Mutating an antibody against a Pseudomonas antitoxin

The target was the antitoxin Xre/MbcA/ParS-like toxin-binding domain-containing protein from Pseudomonas.

Target sequence: MAKPHARPVHRQSGASLLRSTLSPDQHDRYLEVLDAAKSLFGGDLDAALHWLSCPLKAFGGKAPAAMVTTRLETDTAIELIRRLEHGFVA

Starting antibody Fv, with VH and VL each numbered sequentially: VH: QVQLVQSGAEVKKPGASVKVSCKASGYTFTRYAIHWVRQAPGQGLEWMGYIRPSTGGTNYHQNFKDRVTMTRDTSISTAYMELSRLRSDDTAVYYCARDLQYYGITEGFDPWGQGTTVTVSS VL: DIVMSQSPSSLSASVGDRVTITCKSSQSVYLSFYEENVLAWYQQKPGKSPKLLIYWADNRASGVPDRFSGSGSGTDFTLTISSLQPEDFATYYCQQLYSGNTFGQGTKLEIK

Backbone model:
Amino acid sequence: MAKPHARPVHRQSGASLLRSTLSPDQHDRYLEVLDAAKSLFGGDLDAALHWLSCPLKAFGGKAPAAMVTTRLETDTAIELIRRLEHGFVA
Amino acid sequence: QVQLVQSGAEVKKPGASVKVSCKASGYTFTRYAIHWVRQAPGQGLEWMGYIRPSTGGTNYHQNFKDRVTMTRDTSISTAYMELSRLRSDDTAVYYCARDLQYYGITEGFDPWGQGTTVTVSS
Amino acid sequence: DIVMSQSPSSLSASVGDRVTITCKSSQSVYLSFYEENVLAWYQQKPGKSPKLLIYWADNRASGVPDRFSGSGSGTDFTLTISSLQPEDFATYYCQQLYSGNTFGQGTKLEIK
Repeated sequence: MAKPHARPVHRQSGASLLRSTLSPDQHDRYLEVLDAAKSLFGGDLDAALHWLSCPLKAFGGKAPAAMVTTRLETDTAIELIRRLEHGFVA
Repeated sequence: QVQLVQSGAEVKKPGASVKVSCKASGYTFTRYAIHWVRQAPGQGLEWMGYIRPSTGGTNYHQNFKDRVTMTRDTSISTAYMELSRLRSDDTAVYYCARDLQYYGITEGFDPWGQGTTVTVSS
Repeated sequence: DIVMSQSPSSLSASVGDRVTITCKSSQSVYLSFYEENVLAWYQQKPGKSPKLLIYWADNRASGVPDRFSGSGSGTDFTLTISSLQPEDFATYYCQQLYSGNTFGQGTKLEIK
């Protein structure tokens, strides 16, 4: 028996990306960003998901979850996450 | 068909290391994390950690992080788990399992490998 | 780690019986972002690997008979077998997948 809705609904820009079909490369990059965010939030998956969907000024108004169009974009998002987690990266 | 096939049983002495292989077929190996779970005789399931084959990135349970190394070779769709400084209480069946997920949110582990028995005895 | 407690630890039942197994987590496994509970149920027969039965608390995995169903939310979950069959003799495990991975201790189901 299927639920009334198979996937959750959410309102932010990351939500649109999560509901659309990503290319294989974009999907892999999304997983990298998600893994980094999970680490940042100490394994609190729900907090990580909510943060990933919030537009950031540092990304020109894109949510971290949307930083998957290019390898460079994704590396930028992951670098910010590492800085937030560790304070300084040598 | 999707399957994970593991290497054969091992008998080891305390202090040795064991490396178990897990060969994937029937799906795109780099799309799904591979988890390692062990089960001591008559006991429940104990999660050890995972590897993402696409990046080689790993996450280990605290109880194993000093002794476990998980690797992969994407050219042959194979994951590996190596456990060092073996003790008698490491005697168990070791399973690999695929992290079945939707956009990074785990549904469950499917499939599991057939298991590899590792016996550690003096 | 989130602790998963199953009950009962074992039970015996007859073919045709309705069987329920419960699982309690020490913390909520509910994702408000997706409105899903990240909890799975597995069946393991002696000498065999576990087999996924239920994912996200109440979704049946592919090929799993209709007699298996899952329910619950937050911290309290139930696996139900509506009409027990001889092939359902096994040990059943719940698993949380919200933060790390933790299995319950198992419930052994014996057929009378």

Every structure and binding outcome here was computed, and nothing was measured.

1. The first mutant was VH R31I + VL Y98R. VH Arg31 had contacted target Pro24 and formed a salt bridge with Asp28, while VL Tyr98 had hydrogen-bonded to target Asp44 and rested against Asp46. The predicted outcome was a large loss of binding. No reliable pose emerged, so the damage could not be traced to either mutation.

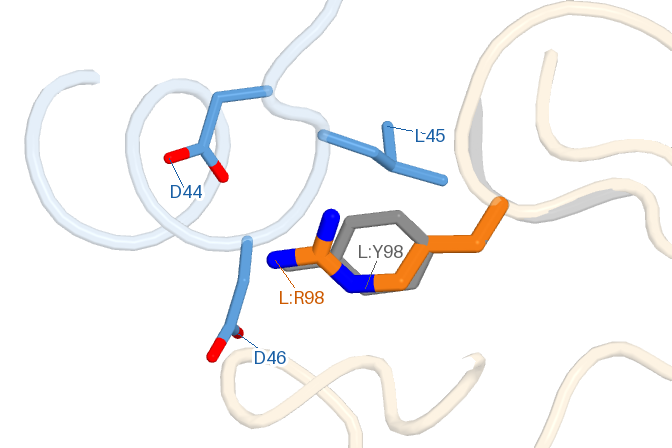
VL Y98R overlaid on the parent's pose, with the old side chain gray, the new one orange, and target Asp44, Leu45 and Asp46 blue. In every panel, a dashed line is a polar contact in that particular model; a bond that most other predictions lack is treated as absent in the text.

2. VH R31H + VH Y102N + VL E35A replaced the same arginine, a tyrosine lying against target Arg7, and a glutamate with no lasting contact. This mutant showed far poorer predicted binding. Its placement was too uncertain to reveal new contacts or a cause.

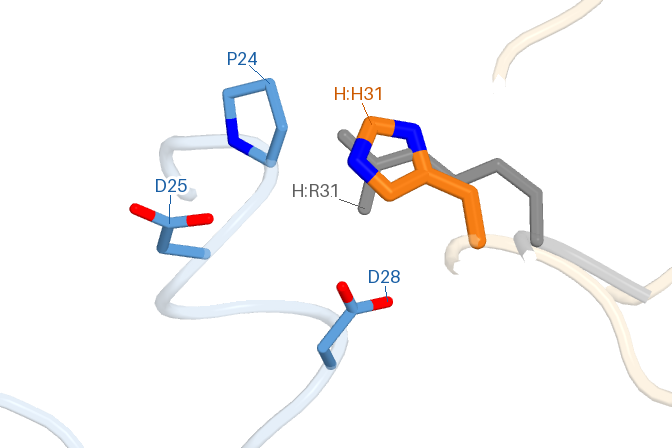
VH R31H near target Pro24, Asp25 and Asp28.

3. VH Q101E changed a CDR-H3 glutamine that only grazed target Leu31. Computed against the parent sequence, the outcome was positive for binding, and the mutation was kept. The glutamate brushed target His27 instead. An acid may suit that histidine, although so faint a contact explained little.

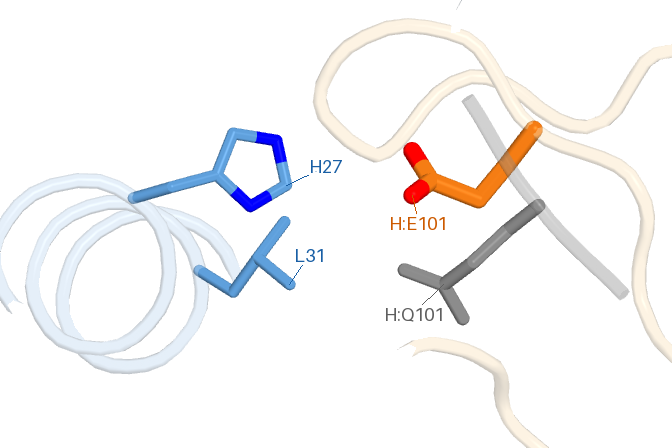
VH Q101E beside target His27 and Leu31.

4. In VH Y50K + VH E101W + VL L97Y, the old tyrosine had skimmed target Asp35, the glutamate had brushed His27, and the leucine had no regular partner. The combination was expected to weaken the complex severely. Without a credible pose, the reason stayed unclear.

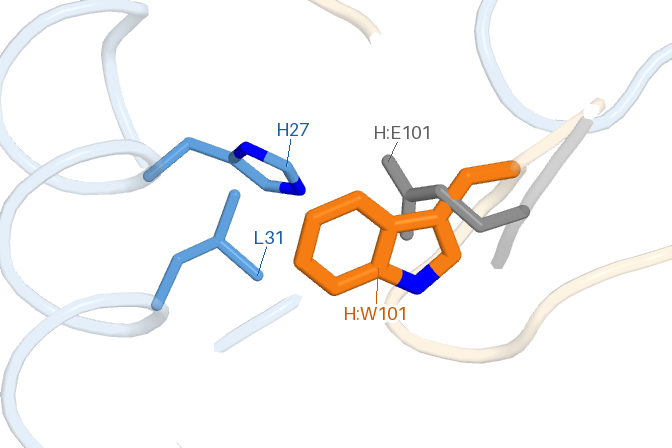
VH E101W overlaid on the parent's pose, near target His27 and Leu31.

5. VH R52H replaced the CDR-H2 arginine that formed a salt bridge with target Asp35. The predicted verdict was that binding worsened. The antibody shifted, leaving the histidine just reaching target Asp28 and Leu31, while VL Phe33 met target Gly14. Shorter and mostly uncharged, histidine probably could not replace arginine against this acidic helix.

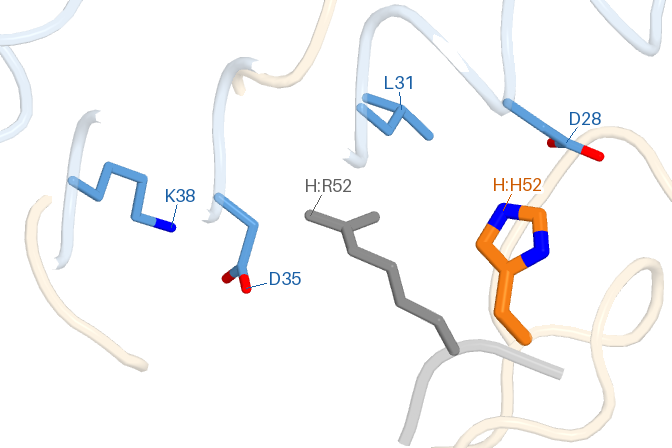
VH R52H with target Asp28, Leu31, Asp35 and Lys38.

6. VH E101M + VH Y102E + VH T106L rewrote part of CDR-H3. Of the old residues, only the glutamate then touched the target, lightly, at His27. The computed outcome was a large loss of binding. No dependable pose was available to explain it.

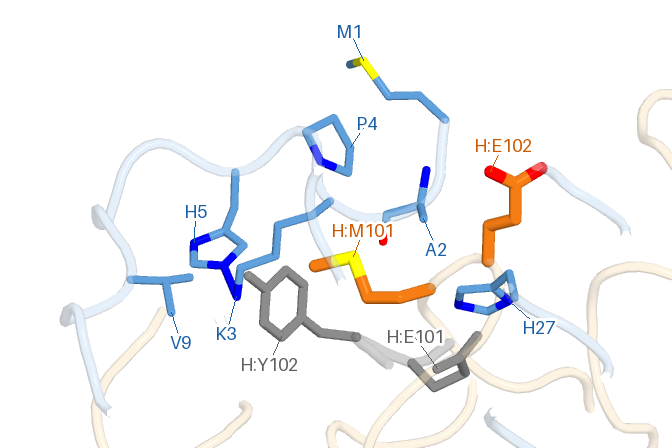
VH Y102E and VH E101M overlaid on the parent's pose, near target Met1 to His5, Val9 and His27.

7. Next came VH E107Q + VL S32Y + VL Y34L. The glutamate had no stable contact, but in CDR-L1 the serine hydrogen-bonded to target Asp46 and His50, and the tyrosine leaned on Leu49. This mutant showed poorer predicted binding. VL Tyr32 kept the backbone bond to target Asp46 but lost the side-chain bonds, and VL Leu34 merely grazed target Leu18. New packing elsewhere in the shifted pose apparently did not compensate.

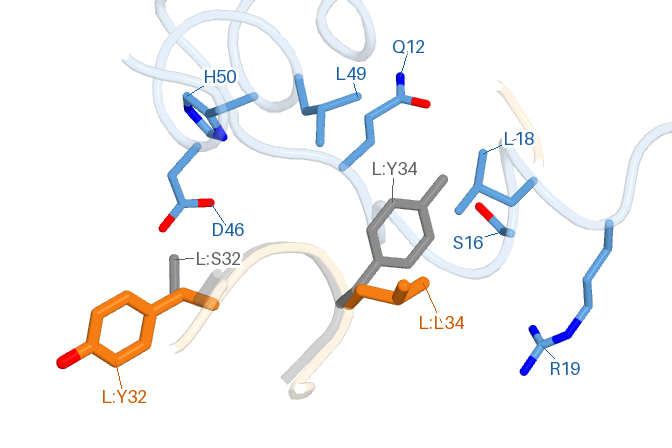
VL S32Y and VL Y34L among target residues including Leu18, Asp46, Leu49 and His50.

8. VH R31S + VH L100I changed an arginine that by now only skimmed target His27 and a leucine without a consistent contact. Against the parent sequence, the computed result was positive, and both mutations were carried forward. In a shifted pose, VH Ser31 made a backbone hydrogen bond to target Arg19, VH Ile100 brushed target Gly14 and Ala15, and VL Tyr55 bonded to the backbone of target Arg11. The pair may have helped the antibody settle against the target's N-terminal loop.

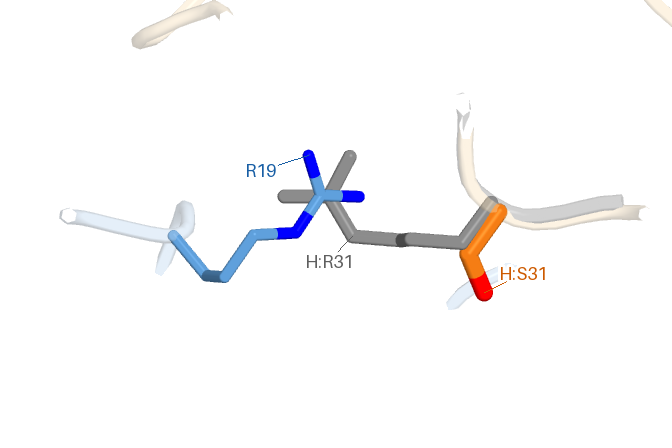
VH R31S near target Arg19, with the earlier antibody overlaid on the new pose.

9. VH Y103L + VH I105V trimmed two CDR-H3 side chains. The tyrosine had engaged target Ser20, Thr21 and Tyr30, and the isoleucine had packed against Leu45 and Leu49. The pair was expected to leave the complex about as strong, and was not kept. The pose moved, but VH Leu103 retained the packing and backbone bond to target Tyr30, and VH Val105 still reached target Leu45. Smaller hydrophobic residues seemingly preserved enough of the fit.

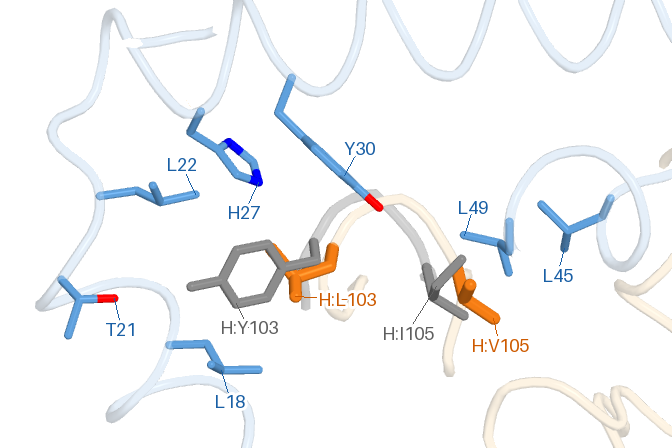
VH Y103L and VH I105V with target residues including Thr21, Tyr30, Leu45 and Leu49.

10. VL L97F enlarged a CDR-L3 residue with no persistent target contact. The predicted verdict was steady binding, and the parent sequence stayed. Phenylalanine found no partner either, which probably explained the indifference.

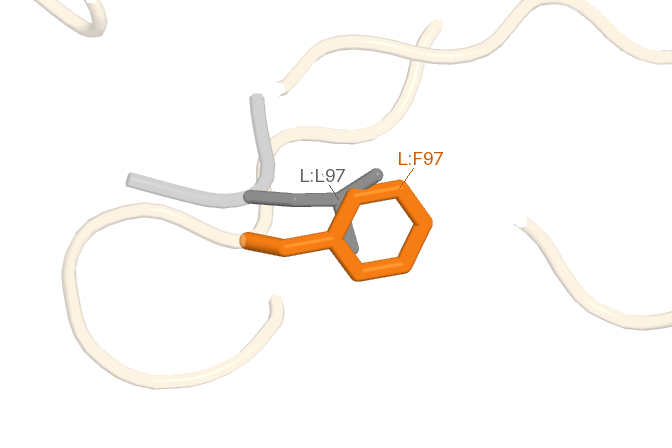
VL L97F, with no target residue close enough to draw.

11. VH E101K + VH E107G + VL F33Y altered both chains. VH Glu101 had a salt bridge with target Arg19 and a hydrogen bond to His27, while VH Glu107 had no regular partner. VL Phe33 lay against target Lys3, Leu49, His50 and Ser53, its backbone bonded to Asp46. The modelled outcome was a large loss of binding, with no trustworthy pose. Lysine could have repelled target Arg19, but the other mutations may have mattered as much.

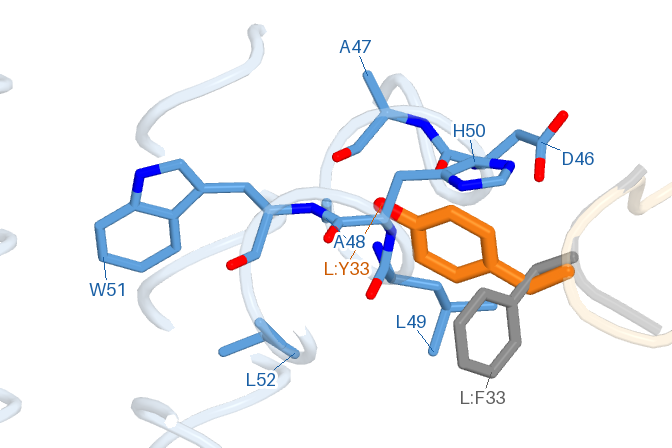
VL F33Y overlaid on the parent's pose, beside target Asp46 to Leu52.

12. In VL E35D + VL D58S + VL S99N, the old glutamate and aspartate had formed salt bridges with target Arg7 and Arg11 respectively, and the serine had grazed Gly43. This mutant showed better predicted binding and became the parent sequence. VL Asp35 skimmed target Lys3, VL Ser58 had no lasting contact, and VL Asn99 packed against target Gly43. The pose shifted, bringing VH Tyr102 onto target Arg7. The new packing may have outweighed the lost salt bridges, though no single mutation could be credited.

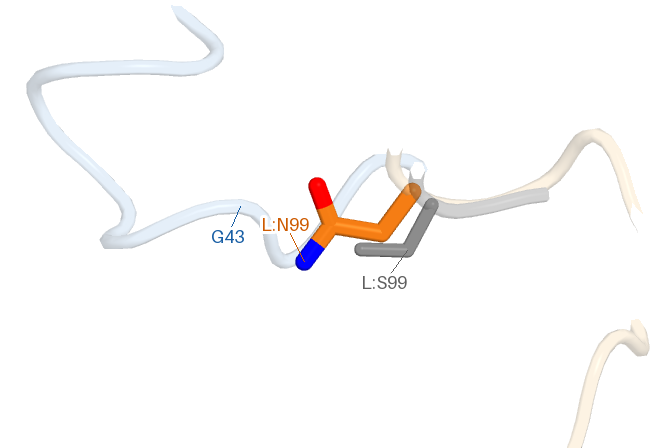
VL S99N beside target Gly43.

13. VH Y102I + VL E36Y replaced two partners of target Arg7. The tyrosine had hydrogen-bonded to the backbone of target Ala6 and Arg7 and packed against both, plus Pro8 and Arg19, while the glutamate supplied a salt bridge. Computed against the parent sequence, the outcome was negative. After a shift, VH Ile102 touched target Pro8, Ala15 and Leu18, and VL Tyr36 bonded to the backbone of target Pro8. VL Trp56 also left target Arg7, suggesting that releasing this arginine was costly.

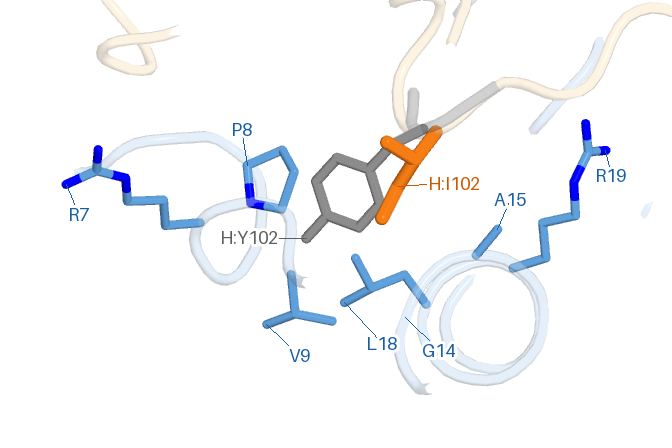
VH Y102I among target residues including Arg7, Pro8, Ala15, Leu18 and Arg19.

14. VH R98L + VH I105Y changed an arginine at the base of CDR-H3, which had no stable target contact, and the isoleucine resting on target Leu45 and Leu49. The pair was expected to weaken the complex greatly. The antibody shifted, VH Tyr105 landed on target Pro8, and VL Tyr98 lost its packing against target Asp44 and Leu45. Tyrosine may have been too bulky for the leucine patch, or removing the arginine may have reshaped the loop.

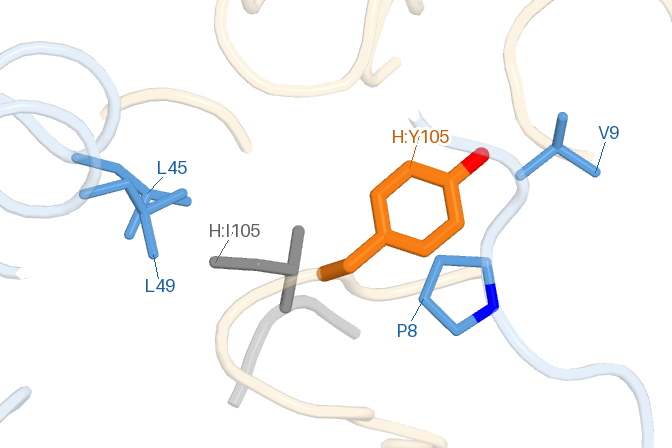
VH I105Y with target Pro8, Val9, Leu45 and Leu49.

15. VL Y98V replaced the CDR-L3 tyrosine that lay across target Asp44, Leu45 and Asp46, hydrogen-bonding to Asp44 and the Asp46 backbone. The predicted verdict was worse binding. Valine made only a backbone-to-backbone bond with target Leu45. As the pose moved, VH Ile105 left the target's leucine patch, although VH Tyr50 gained bonds to target Asp35 and Lys38. The lost ring and hydroxyl had probably steadied neighboring contacts as well as their own.

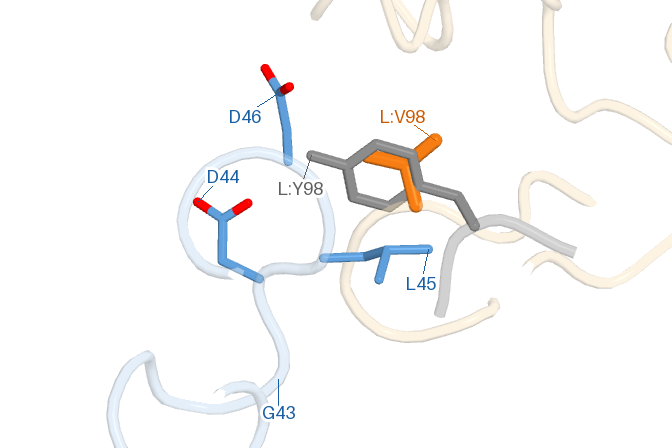
VL Y98V beside target Gly43 to Asp46.

16. VL L31F + VL S32D changed a leucine nestled against target Leu45, Asp46 and Leu49, and the serine bonded to target Asp46 and His50. The predicted outcome was a large loss of binding. No convincing pose was found. Repulsion between the new aspartate and target Asp46 was one plausible cause, and crowding by phenylalanine another.

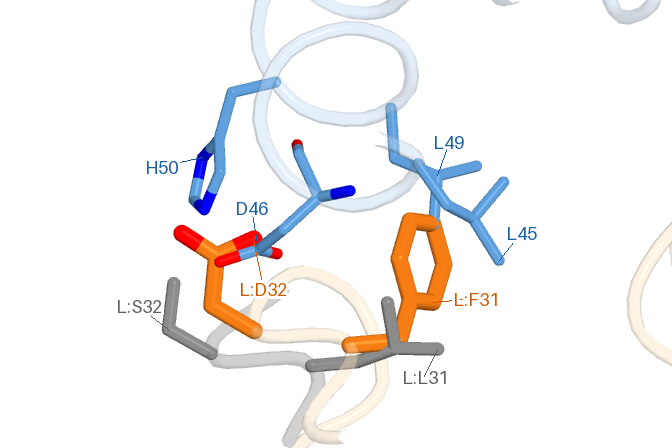
VL S32D and VL L31F overlaid on the parent's pose, near target Leu45, Asp46, Leu49 and His50.

17. In VH S31R + VH T55I + VH E101M, the old serine and threonine had lightly touched target Leu18 and Asp28 respectively, and the glutamate had hydrogen-bonded to His27. This mutant showed poorer predicted binding. In its shifted pose, VH Arg31 grazed target Pro24, VH Ile55 packed against target Asp28, and VH Met101 skimmed target Ser13 and Ser16. Losing the bond to target His27 may have contributed, though that mutation was not isolated.

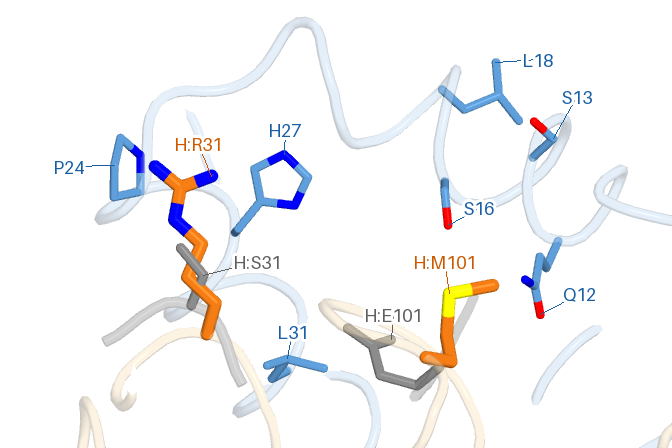
VH E101M and VH S31R with target residues including Ser13, Ser16, Leu18, Pro24 and His27.

The best design carried VH R31S + VH L100I + VH Q101E + VL E35D + VL D58S + VL S99N. It was predicted to bind far better than the starting antibody, with a confidently modelled interface.

Final sequence: VH: QVQLVQSGAEVKKPGASVKVSCKASGYTFTSYAIHWVRQAPGQGLEWMGYIRPSTGGTNYHQNFKDRVTMTRDTSISTAYMELSRLRSDDTAVYYCARDIEYYGITEGFDPWGQGTTVTVSS VL: DIVMSQSPSSLSASVGDRVTITCKSSQSVYLSFYDENVLAWYQQKPGKSPKLLIYWASNRASGVPDRFSGSGSGTDFTLTISSLQPEDFATYYCQQLYNGNTFGQGTKLEIK

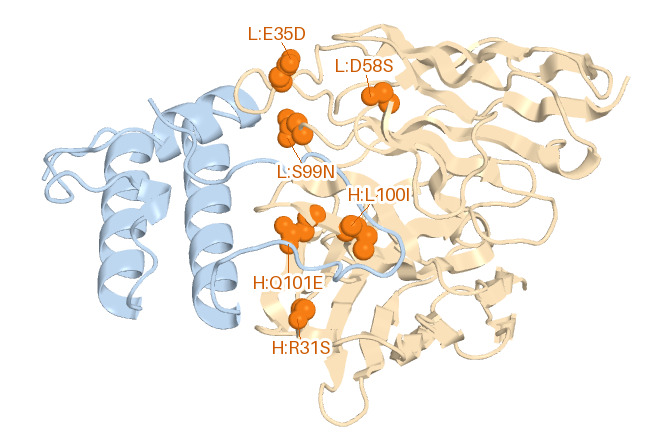
The whole final complex, with the target pale blue, the antibody pale orange, and side chains that differ from the start as orange spheres.

The predictions favored a binder that held the patch from target Asp44 to Ser53 with both packing and hydrogen bonds. Medium-sized hydrophobic residues at VH 105 and VL 31 covered target Leu45 and Leu49, with the rings of VL Phe33 and VL Tyr34 also against Leu49. A small, neutral serine at VL 32 and a tyrosine at VL 98 suited the nearby aspartates.

Along the target's N-terminal loop and the following helix, the models favored tyrosine at VH 102 and glutamate at VL 36 around target Arg7, and glutamate at VH 101 near target His27. VH Glu107 paired with target Arg11, and either tyrosine or leucine at VH 103 could pack against target Tyr30. Arginine was preferred to histidine at VH 52, even though it ended up against target Leu31 rather than Asp35.

The clearest things to avoid, by these predictions, were that histidine and a valine at VL 98, since each was tested alone. The combined mutants argued more tentatively against extra bulk at VH 105 or VL 31, a large or acidic residue at VL 32, and giving up VH Glu101 or VH Tyr102.